Mutational analysis of a minibinder against an ABM domain-containing protein

The target was an ABM domain-containing protein, or possibly one domain of it, with the sequence: MSVALMWEARAEAGRGPELLDWARAQALEPPPVRRETFRAPQDRVLVITWWDAPYEAEVPELPAPPPELVSRPPHRWRFEPAD

The starting design was a 71-residue minibinder with the sequence: SNNTYTYRARSENTGETYIFRVPKSLTSKQLLKIADKLAKLEDDDDEDGAAGAIILAIQAIVVAILLLKKQ

Predicted complex (target, then binder):
Amino acid sequence: MSVALMWEARAEAGRGPELLDWARAQALEPPPVRRETFRAPQDRVLVITWWDAPYEAEVPELPAPPPELVSRPPHRWRFEPAD
Amino acid sequence: SNNTYTYRARSENTGETYIFRVPKSLTSKQLLKIADKLAKLEDDDDEDGAAGAIILAIQAIVVAILLLKKQ
Repeated sequence: MSVALMWEARAEAGRGPELLDWARAQALEPPPVRRETFRAPQDRVLVITWWDAPYEAEVPELPAPPPELVSRPPHRWRFEPAD
Repeated sequence: SNNTYTYRARSENTGETYIFRVPKSLTSKQLLKIADKLAKLEDDDDEDGAAGAIILAIQAIVVAILLLKKQ
């Protein structure tokens, strides 16, 4: 049984690499089963975490990023296989 | 069904839930093209609309499937 979370933020223009470094530095306790971090176009960063937990479980999430680093609030999604 | 990966997704920003179906027949190359196209749609000035949020959910699901296929 697993749930995945996607956290997505858009850096201020040209600050994508700073946002990526910030996101990679954030510890999650307890740690997820798997964690993957990606750059995307337009200074966006995606973090996907997988958890051995029910779909509705409250699991650790990245904290709010420094407000000066981002152009808008992060988008946050949870998803699970529904087969 | 046997021919799709099916995902339930909820925006934590809005509370809205969606069902996404992705054909299992898509190759990793095709999935990478889809992910690239979705990233370019975010290049649009539609930053916080419902369509933009759904595009992000699909992008995350496509990435998850790509990671699965690397096994």

All structures and binding outcomes described here were computed predictions, not measurements.

The first variant carried E12→R, in the loop following the binder's first strand. E12 had shared a backbone hydrogen bond with target R76, packed against R76 and R78, and formed a salt bridge with R78. Judged against the parent sequence, meaning the best design so far, the variant's predicted hold on the target was looser, and it was discarded. R12 kept the backbone pairing and formed salt bridges with target E58 and E61, but it placed a positive charge beside target R76 and R78. That repulsion probably outweighed the new attractions.

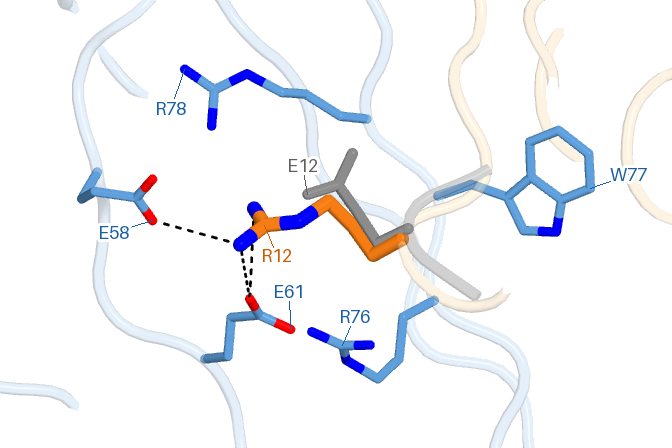
E12→R, with the old side chain in gray, the new one in orange, and target E58, E61, R76, W77 and R78 in blue. Here and below, any dashes link polar atoms that lie close in one sampled model; the text counts only contacts that most of the models share.

A39→K replaced an alanine in the binder's first helix that had rested against target P41. The variant was predicted to bind less strongly and was not kept. K39 found no stable partner, and binder L56 and A57 lost their respective contacts with target H75 and W77. A long, charged side chain seemed a poor substitute for a methyl group against the proline ring.

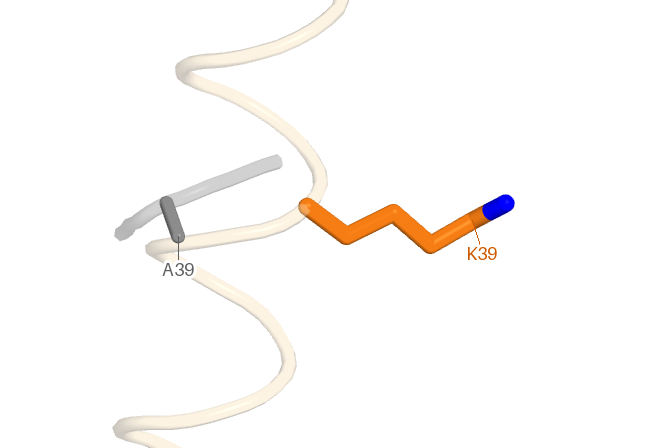
A39→K, with the old binder superimposed on the new pose and no target residue near enough to be drawn.

R10→D reversed a charge in the binder's first strand. The arginine had formed a salt bridge with target E56 and backbone hydrogen bonds with Y55 and R78, lying against R78 despite their like charges. The main finding was a weaker predicted interaction, so the parent sequence stood. D10 still contacted target Y55 and paired with R78, but the bridge to E56 disappeared, as did that between binder R8 and target E80. These losses may have cost more than relief of the repulsion gained.

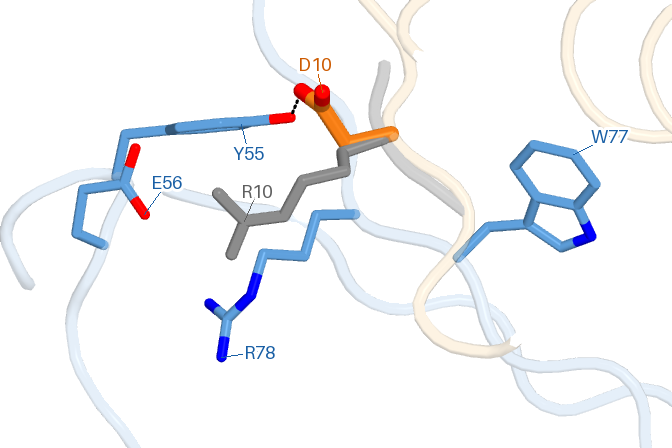
Binder R10→D beside target Y55, E56, W77 and R78.

E42→L altered a residue in the binder's first helix that had packed against target R44. Relative to the parent sequence, it strengthened the modelled association and was carried forward. L42 lay against the same arginine, so the contacts offered no clear explanation, although leucine may better suit the aliphatic part of that side chain.

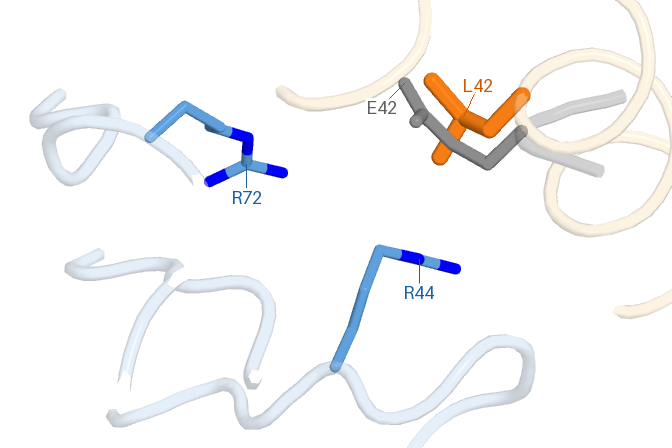
E42→L with target R44 and R72.

R8→P + L42→R + A57→F changed the binder's first strand, first helix and second helix together. R8 had touched target Y55 and A82 and held E80 through a backbone hydrogen bond and a salt bridge, while L42 had contacted target R44 and A57 target W77. The computed verdict was far worse, and the variant was rejected. It could not be placed on the target with confidence, so its contacts were unknown. Proline's missing amide hydrogen, a positive charge near R44 and crowding at W77 were all plausible causes.

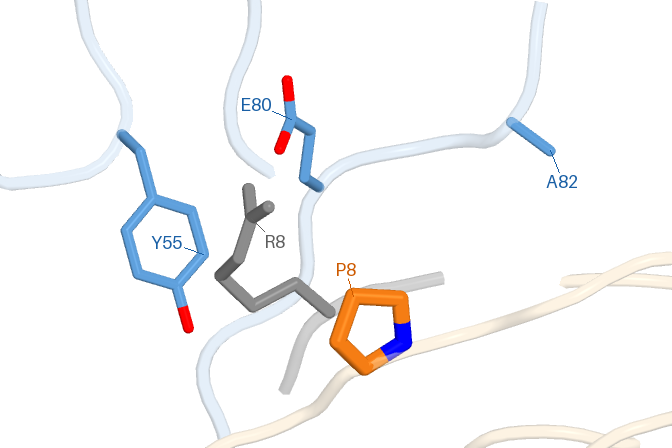
R8→P with target Y55, E80 and A82.

The next variant combined Y7→N + E47→T + I54→K. In the binder's first strand, Y7 had lain across target F79, E80 and P81. Loop residue E47 had formed salt bridges with target R10 and R72, and I54, in the second helix, had grazed target W77. When introduced together, the mutations severely impaired predicted binding, and none was kept. N7 only brushed target E80, P81 and A82, while T47 and K54 made no lasting contact. The loss of aromatic packing and of charge pairing could both have contributed.

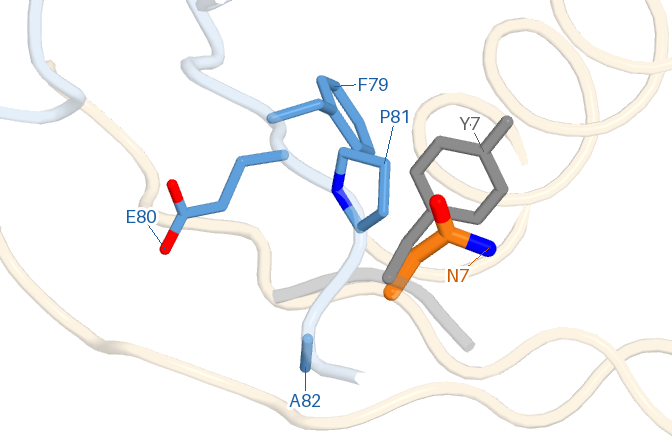
Y7→N with target F79, E80, P81 and A82.

A60→G removed a methyl group from the binder's second helix, where it had sat against target M6 and F79. The predicted hold was about as firm as that of the parent sequence, which was retained. G60 made only marginal contact with target M6, I48 and F79, and binder Y7 and A64 also lost their packing with F79. New contacts, including binder A53 with target W77 and binder L56 with target M6, may have compensated.

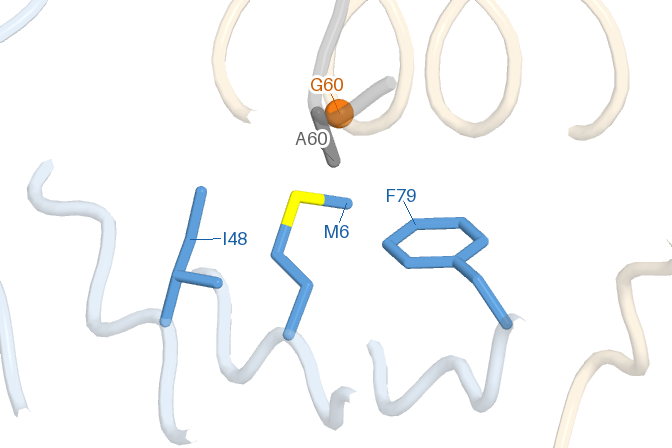
A60→G with target M6, I48 and F79.

E12→N neutralized the binder glutamate that had paired with the backbone of target R76, packed along R76 to R78 and formed a salt bridge with R78. The variant was expected to bind about as strongly as the parent sequence and was not adopted. N12 preserved the backbone pairing and hydrogen-bonded to R78. A negative charge therefore seemed dispensable here, supporting the inference that E12→R had suffered from its positive one.

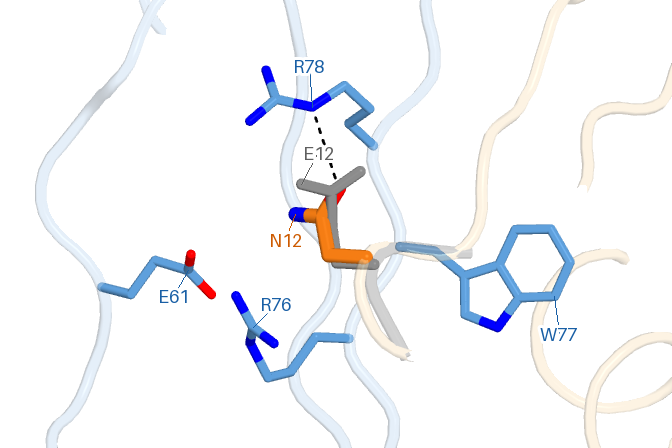
E12→N with target E61, R76, W77 and R78.

A57→L + I58→V + A60→I all fell in the binder's second helix. A57 had touched target W77, A60 had touched target M6 and F79, and I58 had had no regular partner. The net effect was to weaken the predicted interaction, and the set was dropped. L57 remained on W77 and I60 met M6 and W77, but target F79 lost its packing with binder positions 60 and 61. The larger side chains may have prevented the helix from seating closely, although no mutation was tested alone.

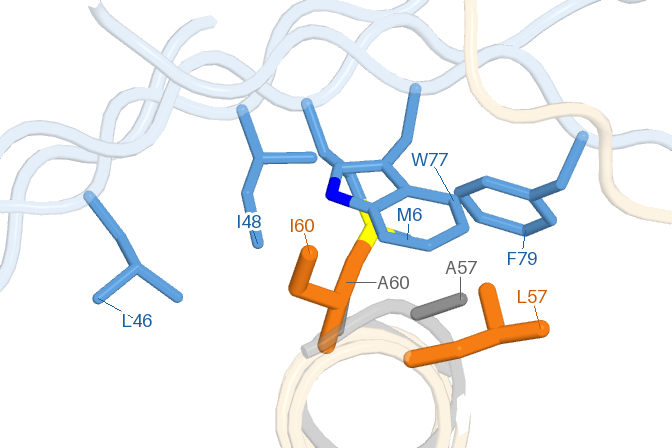
A60→I and A57→L with target M6, L46, I48, W77 and F79.

L67→E introduced a charge near the end of the binder's second helix, where leucine had packed against target R34, E36 and W50. Relative to the parent sequence, it greatly weakened the modelled association and was rejected. E67 left that patch and only skimmed target P81, while more distant contacts with target H75, W77 and F79 were also lost. A carboxylate was probably unfavorable against W50 and beside the acidic E36.

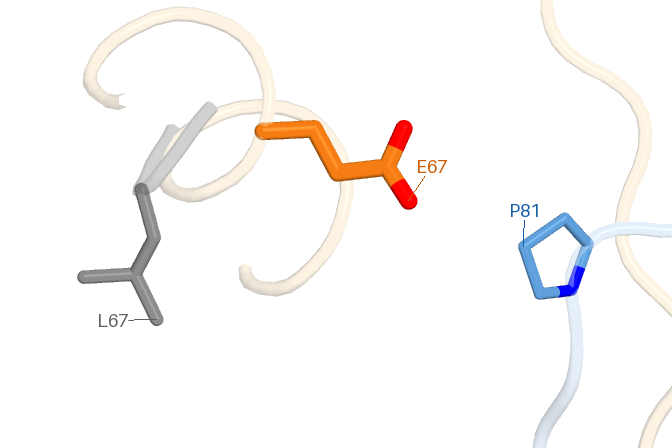
L67→E and target P81, with the old binder superimposed on the new pose.

S11→N enlarged a residue at the end of the binder's first strand that had lain against target W77. The prediction was better, and the mutation joined E42→L in the parent sequence. N11 stayed on W77, binder E12 gained a backbone hydrogen bond to target R76, and binder N13 exchanged its bond to the R76 backbone for another hydrogen bond with that residue. Binder R8 also gained packing with target E80. Asparagine may thus have helped the strand and adjoining loop settle against the target.

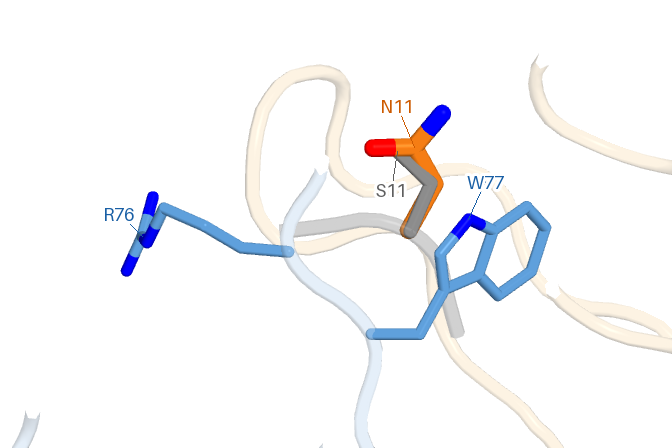
S11→N with target R76 and W77.

A9→P replaced another residue of the binder's first strand that had contacted target W77. When introduced into this binder, it severely impaired predicted binding and was discarded. P9 still met W77, but binder R8 lost its backbone pairing with target E80, and binder T6 its backbone hydrogen bond to target D83. Proline's constrained ring probably distorted the strand enough to disturb its neighbors' pairing.

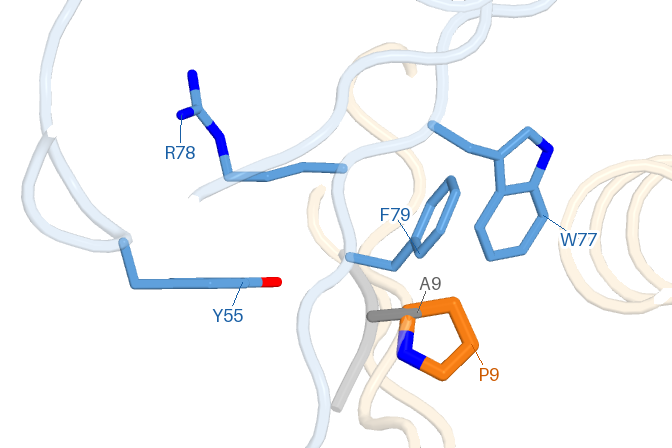
A9→P with target Y55, W77, R78 and F79.

N11→G removed the binder's newly acquired side chain, which had rested on target W77. Judged against the parent sequence, the computed hold was looser, so asparagine stayed. G11 scarcely reached target R76 and W77, and the contacts that binder R8 and E12 had gained with S11→N vanished. This reversal suggested that asparagine supported the local structure, though glycine's flexibility may also have mattered.

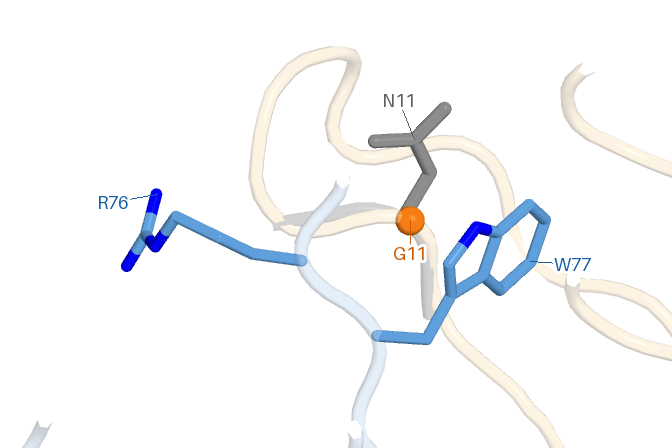
N11→G with target R76 and W77.

E47→Q neutralized a binder loop residue that had formed salt bridges with target R10 and R72 and a backbone hydrogen bond to H75, while lying near the like-charged target E8. The variant was predicted to bind about as strongly, and the parent sequence was unchanged. Q47 kept the bond to H75 and both packed against and hydrogen-bonded to R72. These contacts, with relief of the repulsion from E8, may have offset the lost salt bridges.

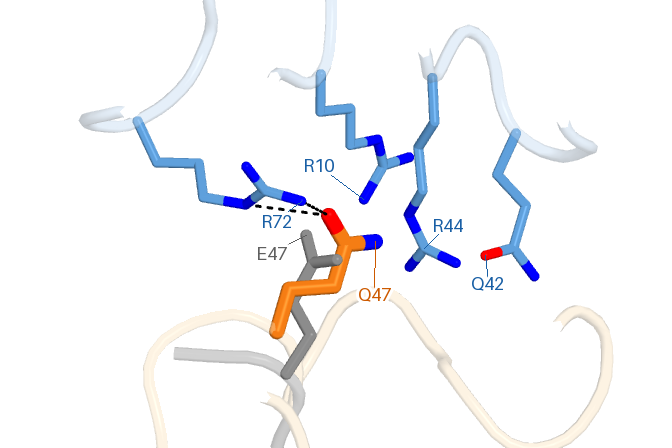
E47→Q with target R10, Q42, R44 and R72.

A9→I + D43→S + L67→M spanned the binder's first strand, a loop and the second helix. A9 had touched target W77, D43 had packed against and hydrogen-bonded to target Q42, and L67 had contacted target R34 and W50. The central result was a much weaker predicted interaction, and the variant was set aside. I9 met W77 and F79, S43 touched Q42 without the hydrogen bond, and M67 engaged target R34, E36 and F38 but not W50. Backbone hydrogen bonds from binder T6 to target D83 and from binder A53 to target W77 also disappeared. Several small disruptions may have added up, but the contacts did not clearly explain so large a decline.

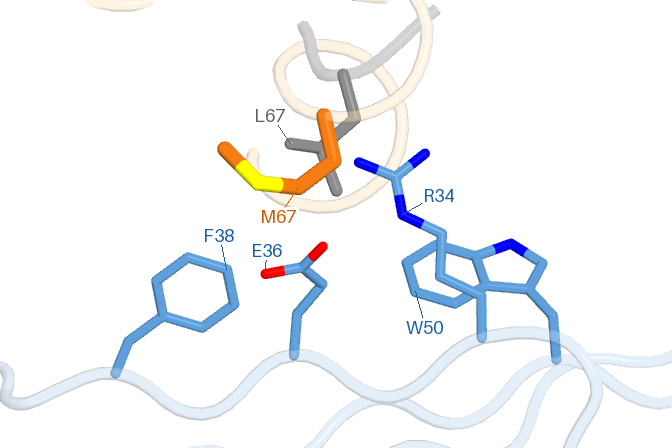
L67→M with target R34, E36, F38 and W50.

E47→D + Q59→E + A64→I combined a loop mutation with two in the binder's second helix. E47 had engaged target R10, R72 and H75 while lying near E8, Q59 had only grazed target R44, and A64 had rested on target F79. Relative to the parent sequence, the combination strengthened the predicted association and was adopted. D47 kept the salt bridges and the backbone hydrogen bond without the close approach to E8. E59 formed a salt bridge with R44 and packed against target L46, while I64 reached target I48 and W50. Better charge matching and fuller hydrophobic packing were both plausible reasons, but their contributions could not be separated.

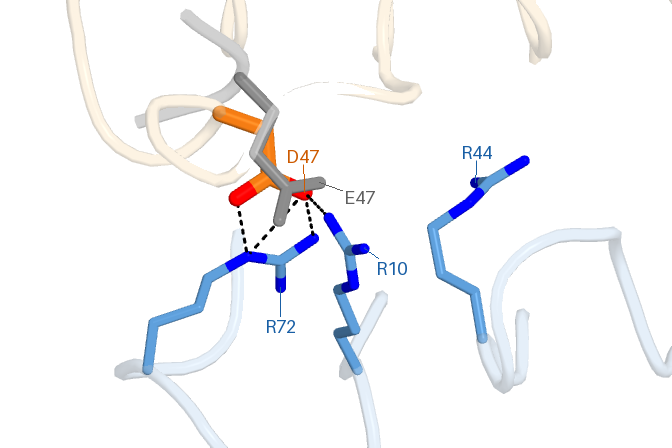
E47→D with target R10, R44 and R72.

The best design overall therefore carried S11→N + E42→L + E47→D + Q59→E + A64→I. It was predicted to bind far better than the starting design, and its interface was modelled with confidence. Its sequence was: SNNTYTYRARNENTGETYIFRVPKSLTSKQLLKIADKLAKLLDDDDDDGAAGAIILAIEAIVVIILLLKKQ

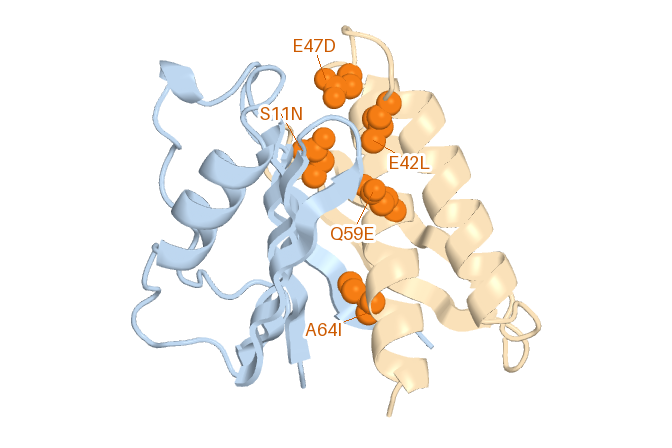
The whole final complex, with the target in pale blue, the binder in pale orange and the side chains that differ from the start as orange spheres.

Taken together, the predictions favored a binder whose residues 6 to 12 paired, backbone to backbone, with target residues 76 to 82. Along this stretch, the preferred designs had tyrosine at position 7, arginines at 8 and 10 facing target E80 and E56, and asparagine at 11 against target W77. Position 12 accepted glutamate or asparagine. Arginine at 12, aspartate at 10, glycine at 11 and every variant with proline in the strand were disfavored.

The predictions also favored a second helix presenting a hydrophobic face to target M6, F38, I48, W50, W77 and F79. In the best design, this face was small at binder positions 57 and 60 and larger toward its end, with isoleucine at 64 and leucine at 67. Glutamate at 67 was strongly disfavored, whereas the evidence against bulk at 57 and 60, and for it at 64, came only from combined mutations. Around this core, the preferred binder had alanine rather than lysine at 39 against target P41, and leucine at 42 against target R44. It also placed acidic residues at 47, facing target R10 and R72, and at 59, facing target R44, although a neutral amide at 47 was tolerated.